# Fitting a nanobody to a NADAR family protein

How does a binder cover nonpolar surface without stranding the charges beside it? This site on a NADAR family protein from Pseudomonadota mixes aliphatic and aromatic side chains with acidic and basic ones, across helices and loops. Burying the former is generally favorable, while the latter need water or a polar partner.

All structures and outcomes here come from a structure prediction model, and none has been tested experimentally.

Target sequence: MVSDKISNFTDEKTRFLSNFYPHKKGGGKYPHKVRVFYNNIEFDCVENAYQAAKFTDVKMQIAFSKLSPYEAKAYWETNTDYRADWHLVKLQIMEDLVRQKFSNSEELRQMLLQTDNLLLEEGNDWGDTYWGVCDRVGENNLGKILMKIREELKNGNIFSQK

Starting nanobody: QVQLQESGGGLVQAGGSLRLSCAASGTDSRILIMGWYRQAPGKEREFVATITGDVLTNYADSVKGRFTISRDNAKNTVYLQMNSLKPEDTAVYYCAVIARGYGTLGRFSYYWGQGTQVTVSS

The two are predicted to dock like this:
């Protein structure tokens, strides 16, 4: 298929796929709330929870829940003292947070399902080749997580109790 | 496009205090982190302190307990209260800002002030 993918999460229609959703930008464009939990702390944005998870100190994690997602991300531009096992756990932490995002909101669940079988790719120009794709290079791990959860939602598996 | 205006440097005796200020203009809604770095003659520029938002502070070990960073978000101004100054604190102090870049959401822009001299005499 010629047009068989979503290639960025920056356009208004695809922004809900971004970890920065629904952070305000230009008014009330992004009406659907996000509720995710890490270490029993509530976050209104996946990005904040993900960045907070780099700490083991609960007070720092709570402080991150009060930042903008841009502040939370930028914090690590000047600070490198995060948990030693971060690279071993970051993929599973992101998957758990994204699963919560799309499980805790019927609106967001339906929006993800409406992407059907499209390839979901976090195209970016800031060099993230682990979570996304930059200059046609990257593992696209966020896109892979999103497509995995989309398939779980189609099959009802995301709420499995058995 | 961010302009930084530093003030408050000067000459002080060991044990004394100074307060540095740095006002940022040009991208008020885009400033994420404000901080201070310093460079002594013949040495590399080194981290002193940062503040993220108005709550998260970090300090170099050499200044912990003596220096306090704070921020007035309404004025986009960062302050460094320097107490119990030592001759080793003598340096040019640079204001630093990390802001959101223009265009897409993923880039940061970095800005530096021109520096202000702090001299601590024994």
């Amino acid at each position: 298929m010629v047009s068989d993918k979503i290639s960025n999460f920056t356009d208004e229609k695809t922004r809900f796929l971004s970890n920065f959703y629904p952070h305000k930008k230009g008014g009330g464009k992004y009406p659907h709330k996000v509720r995710v939990f890490y270490n029993n702390i509530e976050f209104d944005c996946v990005e904040n929870a993900y960045q907070a998870a780099k700490f083991t100190d609960v007070k720092m994690q709570i402080a991150f829940s009060k930042l903008s997602p841009y502040e939370a991300k930028a914090y690590w531009e000047t600070n490198t003292d995060y948990r030693a096992d971060w690279h071993l756990v970051k993929l599973q932490i992101m998957e758990d947070l994204v699963r919560q995002k799309f499980s805790n909101s019927e609106e967001l669940r339906q929006m993800l399902l409406q992407t059907d079988n499209l390839l979901l790719e976090e195209g970016n120009d800031w060099g993230d080749t682990y979570w996304g794709v930059c200059d046609r290079v990257g593992e696209n791990n966020l896109g892979k997580i999103l497509m995995k959860i989309r398939e779980e939602l189609k099959n009802g598996n995301i709420f499995s109790q058995k | 496009q961010v302009q930084l205006q530093e003030s408050g440097g000067g000459l002080v005796q060991a044990g004394g205090s100074l307060r540095l200020s740095c006002a940022a203009s040009g991208t008020d809604s885009r400033i994420l982190i404000m901080g201070w770095y310093r460079q002594a003659p013949g040495k590399e520029r080194e981290f002193v302190a940062t503040i993220t938002g108005d709550v998260l502070t970090n300090y170099a070990d050499s200044v912990k307990g003596r220096f306090t960073i704070s921020r007035d978000n309404a004025k986009n101004t960062v302050y460094l209260q320097m107490n119990s100054l030592k001759p080793e604190d003598t340096a040019v102090y640079y204001c630093a800002v990390i802001a959101r870049g223009y265009g897409t959401l993923g880039r940061f822009s970095y800005y530096w002030g021109q520096g202000t001299q702090v001299t601590v005499s024994s």

Numbering runs sequentially along each chain, not by an antibody scheme. Substitutions are always in the binder, whose recognition loops are CDR1, CDR2 and CDR3. Each variant is built from and compared with the best design so far, the reference.

## The helical face and its neighboring loops

Q: What happens with L32V, I33F, T104R and G106L?

A: Predicted affinity is far lower. The model cannot place this variant confidently. In the reference, binder Leu32 and Ile33 meet target Ala74, and binder Thr104 hydrogen-bonds to target Asp125. Reshaping both regions may spoil the fit.

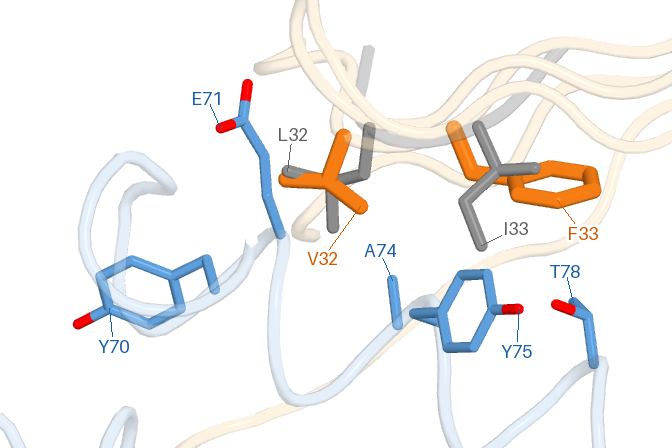
L32V and I33F beside target Tyr70, Glu71 and Ala74, with old side chains gray, new ones orange and target residues blue. In every panel, a dashed line is a polar contact in that particular model; only those that persist from model to model count as bonds in the text.

Q: How do T52G, N58P, L105T and F108V fare?

A: By the model, binding is much less likely. No reliable pose emerges. Binder Thr52 had rested on target Glu71 and Tyr75, Leu105 on target Arg15 and Tyr70, and Phe108 on target Lys73, Ala74 and Glu77. Shrinking all three probably sacrifices packing.

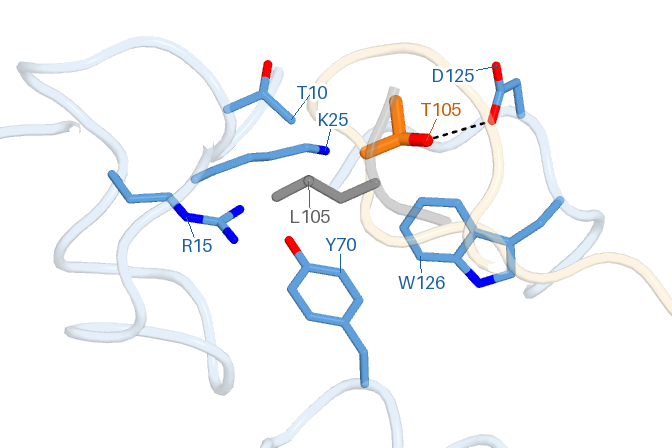
L105T near target Arg15, Tyr70 and Trp126.

Q: What about T52V, T104H and Y110M?

A: Modelled affinity falls sharply. Binder Val52 keeps threonine's partners and adds target Leu67, but the hydrogen bonds from positions 104 and 110 to target Asp125 and Glu77 disappear. Binder Leu105 also leaves target Arg15. Together, these losses seem to outweigh the gain.

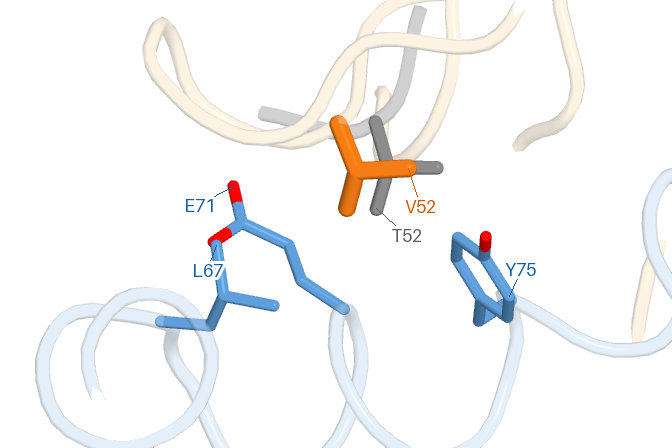
T52V beside target Leu67, Glu71 and Tyr75.

Q: Where do T52L, L56K, I98L and F108M lead?

A: To far lower predicted affinity, with no dependable pose. Binder Leu56 had occupied a nonpolar patch of target Met60, Ala63, Phe64 and Tyr75. Burying lysine's charge there is plausibly costly, though three other substitutions accompany it.

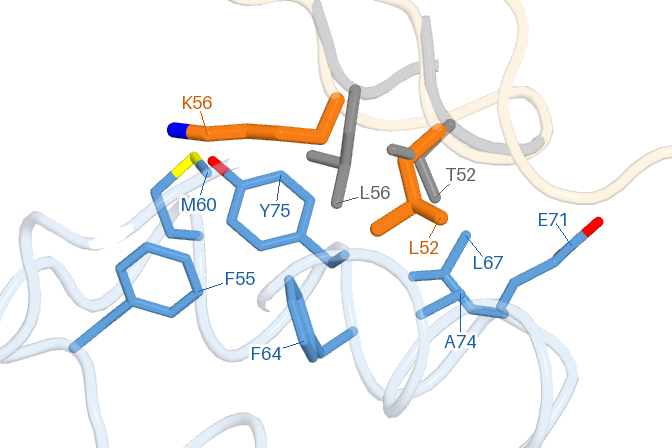
L56K and T52L overlaid on the reference pose, near target Met60, Phe64 and Tyr75.

Q: And G53W, N58L, L105V and G106F?

A: The model finds this variant much less likely to bind and leaves its placement uncertain. Binder Gly53 had grazed target Glu71, and Gly106 target Lys73 and Trp126. Replacing glycines with large rings may crowd the interface or restrict the backbone.

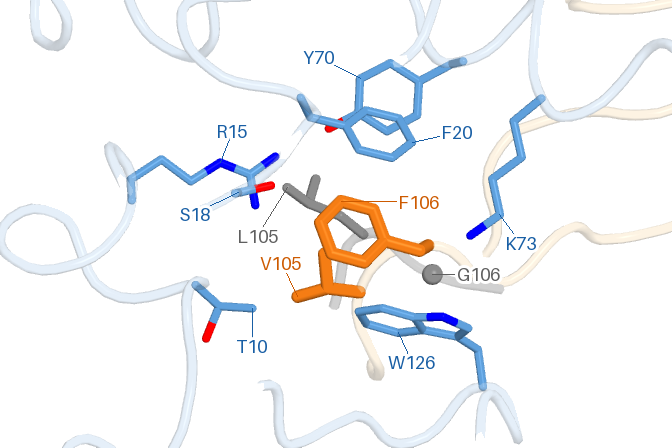
L105V and G106F overlaid on the reference pose, near target Phe20, Tyr70 and Trp126.

Q: What follows from L56Q and L105E?

A: Expected affinity drops steeply, and the pose is unresolved. Both binder leucines had leaned on aromatic rings, including target Tyr75 and Tyr70 respectively. Polar replacements probably pay more to shed water, although their separate effects are unknown.

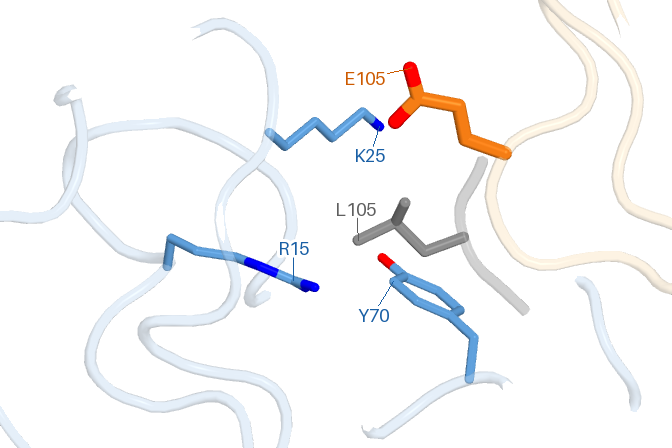
L105E overlaid on the reference pose, near target Arg15, Lys25 and Tyr70.

Q: How does the pair I33D and T104H compare?

A: Its predicted affinity is much lower. Binder Ile33 had packed against target Ala74, which aspartate only brushes, while binder His104 loses threonine's hydrogen bond to target Asp125. Either loss could matter.

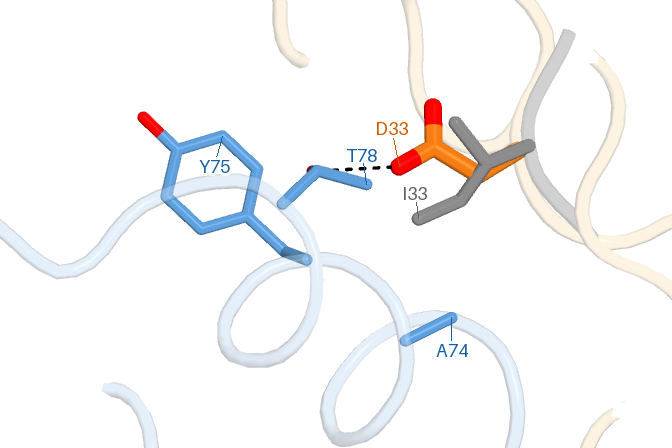
I33D beside target Ala74, Tyr75 and Thr78.

Q: What do I33T, G53R, L56Y and L105N do?

A: They make binding far less likely, according to the model, and yield no trustworthy pose. Three aliphatic side chains that touched the target become more polar, and a glycine becomes bulky and charged. Poorer nonpolar packing is one reasonable explanation.

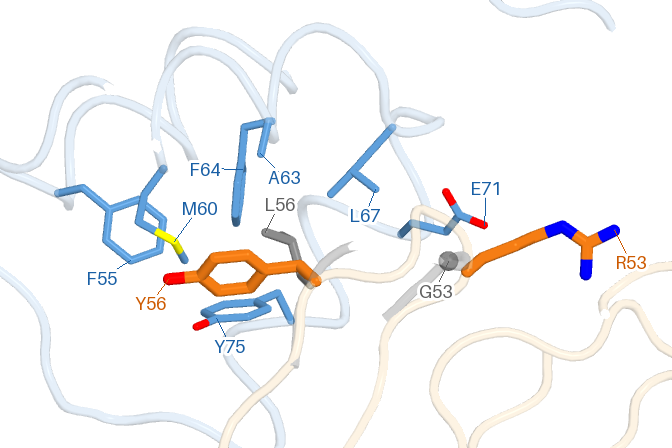
L56Y and G53R overlaid on the reference pose, near target Phe64, Glu71 and Tyr75.

Q: What if the substitutions are L32W, R100Y and R107K?

A: Computed affinity is far lower, and the binder's position is uncertain. Binder Leu32 and Arg100 had shared target Tyr70, where two new rings might collide. Lysine may also fail to reproduce binder Arg107's hydrogen bond to the target Asp125 backbone.

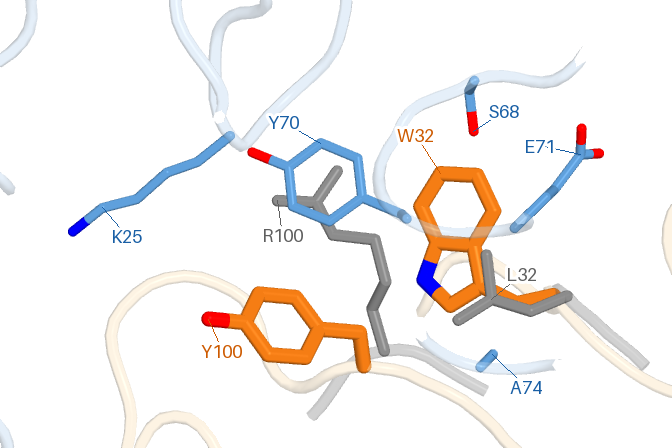
L32W and R100Y near target Lys25, Tyr70 and Glu71.

## The edges of the interface

Q: What comes of V55I and G103D?

A: Predicted affinity is higher, and this variant becomes the reference. Binder Ile55, one carbon larger than valine, keeps target Leu67 and reaches target Lys66. Binder Asp103, like the glycine before it, has no stable partner. Elsewhere, binder Leu105 gains target Thr10, while Thr104 loses its packing against target Asp125. Isoleucine's reach may help, but the substitutions are not tested separately.

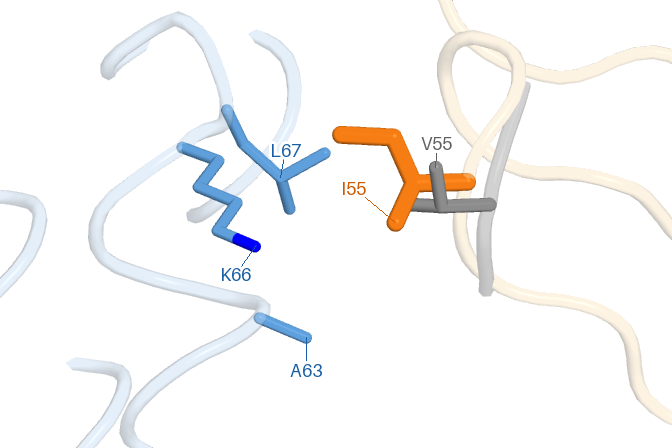
V55I beside target Ala63, Lys66 and Leu67.

Q: How about R30K with G53Y?

A: Binding becomes much less likely in the model, which settles on no clear pose. Binder Arg30 had hydrogen-bonded to the target Gly26 backbone, a bond of uncertain worth. Tyrosine at 53 may be too bulky beside target Glu71.

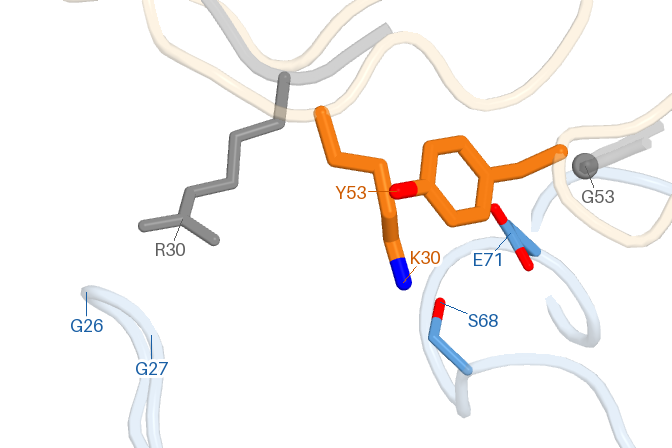
R30K and G53Y overlaid on the reference pose, near target Gly26 and Glu71.

Q: What is the effect of D28G, G106Q and Y110R?

A: This variant is more likely to bind, by the model, and all three carry forward. Position 28 still lacks a steady contact, and binder Gln106 only skims target Trp126. Binder Arg110 gives up tyrosine's hydrogen bond and packing with target Glu77, while Ile33 gains target Tyr75. These contacts do not readily explain the improvement, though arginine's attraction to the nearby glutamate might contribute.

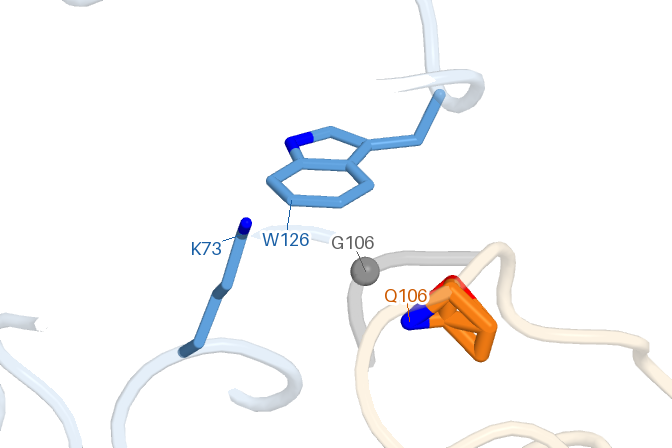
G106Q near target Lys73 and Trp126.

## CDR3 and the target's loops

Q: Where do R30I, Y102E, L105I and Q106G take the design?

A: Modelled affinity rises, giving a new reference. Binder Leu105 had by now been touching target Thr10 and Trp126; isoleucine keeps both and adds target Arg15, Phe20, Lys25 and Tyr70. Binder Ile30 and Glu102 just graze target Lys25, and the restored Gly106 makes only light contact. Isoleucine's branching may suit these rings and long side chains, but the credit belongs to the set.

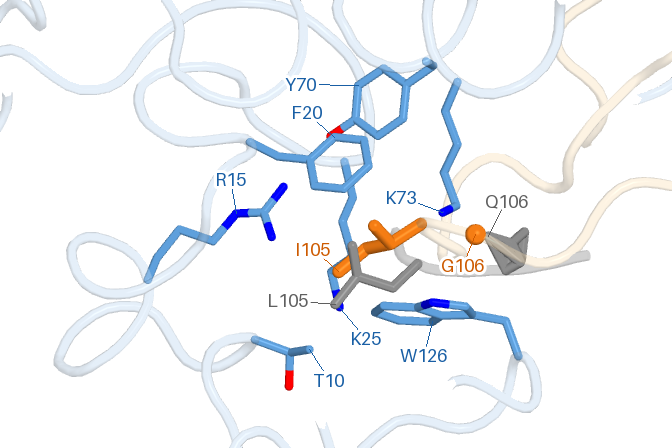
L105I and Q106G among target Arg15, Phe20, Tyr70 and Trp126.

Q: What do two tyrosines, G106Y and R107Y, bring?

A: Lower predicted affinity. Binder Tyr106 gains packing against target Phe20, Lys73 and Trp126, but position 107 trades its salt bridge with target Asp125 for a backbone hydrogen bond. Binder Thr52 also loses target Tyr75, and Arg110 its bond, formed in the reference, to the target Glu77 backbone. The added packing apparently cannot compensate.

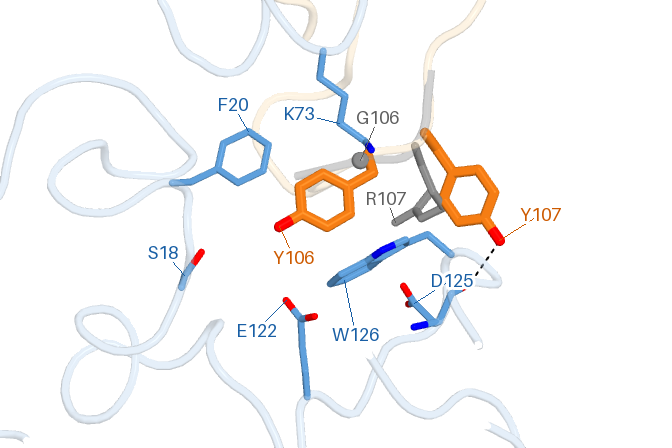
R107Y and G106Y near target Phe20, Asp125 and Trp126.

## Around target Ala74 and Tyr75

Q: How do I30L, L32I, T52G and F108H perform?

A: The model rates binding far less likely and offers no secure pose. Glycine removes binder Thr52's side chain from target Leu67, Glu71 and Tyr75. Altered branching at 32 and a more polar ring at 108 may both fit less well around target Ala74.

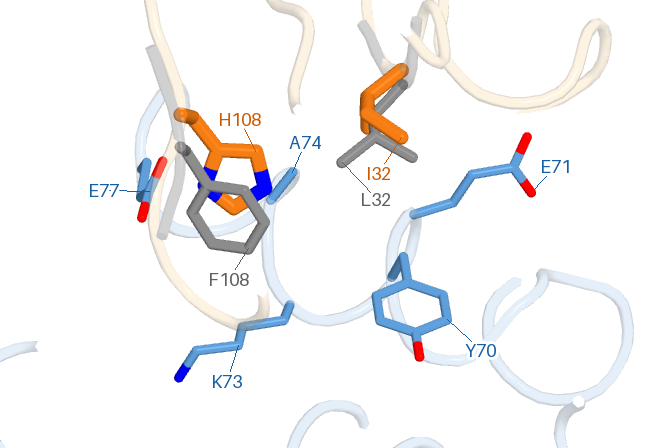
F108H and L32I around target Tyr70, Ala74 and Glu77.

Q: What results from I98T and F108K?

A: A large fall in expected affinity. Position 98 loses target Thr78, and binder Lys108 retains only target Ala74 among phenylalanine's partners. Binder Leu56 and Arg110 also lose contacts, while Ile55 and Asn58 gain some. A flexible, charged chain seems a poor substitute for a broad ring, even near target Glu77.

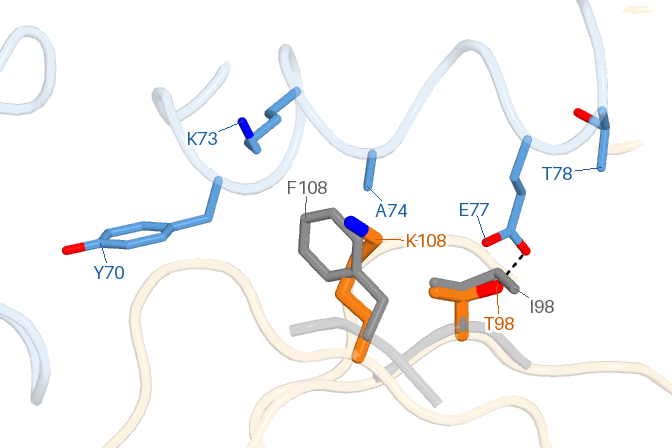
F108K and I98T beside target Ala74, Glu77 and Thr78.

Q: And L32T, T52I, I55Y and G106I?

A: Computed affinity is much lower. Binder Thr32 loses leucine's close fit against target Tyr70, Glu71 and Ala74. Binder Ile52 keeps its partners, Tyr55 swaps target Lys66 for a bond to the target Ala63 backbone, and Ile106 adds packing. However, binder Leu56 loses target Tyr75, and Arg107 stops packing against target Asp125 and Trp126. Local gains may displace neighbors.

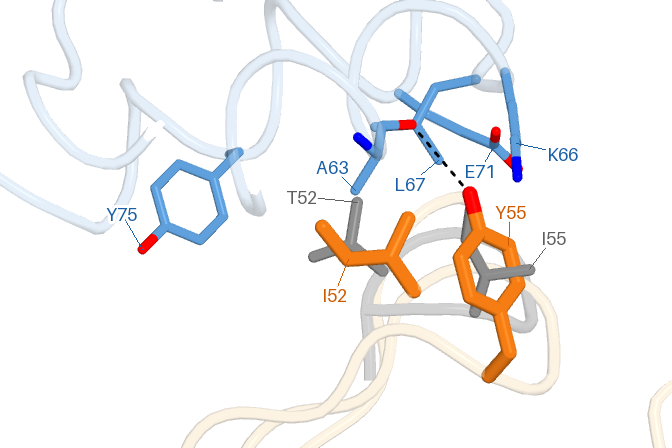
T52I and I55Y near target Ala63, Leu67 and Tyr75.

Q: What happens with T52R and R100Q?

A: Binding is predicted to be far less likely, with no convincing pose. Arginine may overfill binder Thr52's space, while glutamine may not match binder Arg100's reach to target Tyr70 and the target Lys25 backbone.

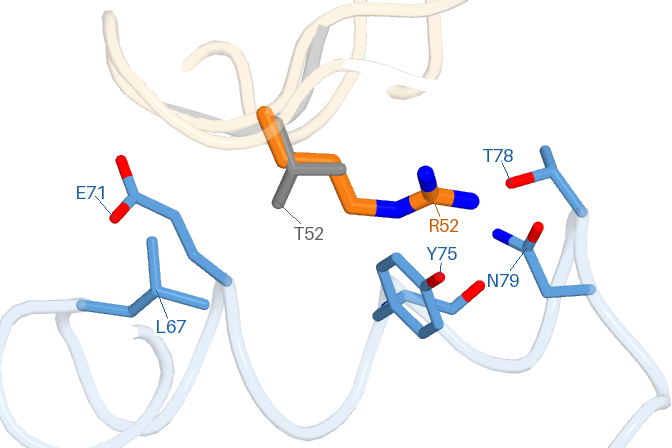
T52R overlaid on the reference pose, near target Leu67, Glu71 and Tyr75.

## The whole interface

The best design carries D28G, R30I, V55I, Y102E, G103D, L105I and Y110R. Its predicted affinity is far higher than the starting nanobody's, and its interface is modelled confidently.

Final sequence: QVQLQESGGGLVQAGGSLRLSCAASGTGSIILIMGWYRQAPGKEREFVATITGDILTNYADSVKGRFTISRDNAKNTVYLQMNSLKPEDTAVYYCAVIARGEDTIGRFSRYWGQGTQVTVSS

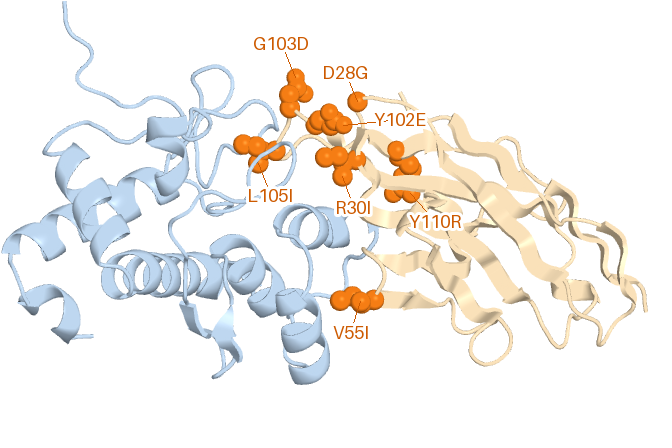
The final complex, with the target pale blue, the binder pale orange and side chains changed from the start as orange spheres.

On the target's helices, the predictions favor nonpolar side chains: binder Leu32, Ile33 and Phe108 around target Ala74, Ile55 against target Lys66 and Leu67, Leu56 against target Met60, Phe64 and Tyr75, and Ile98 on target Thr78. Toward the target's loops, they favor a branched aliphatic residue at 105, with binder Arg100 reaching the target Lys25 backbone and Arg107 pairing with target Asp125. Binder Asn58 and Arg110 add hydrogen bonds to target Tyr75 and the target Glu77 backbone.

They also favor keeping binder Thr52, Gly53 and Thr104, and avoiding polar replacements at 32, 33, 56, 105 and 108 or bulky hydrophobic ones at 106. Because every variant combines substitutions, each of these preferences remains an inference.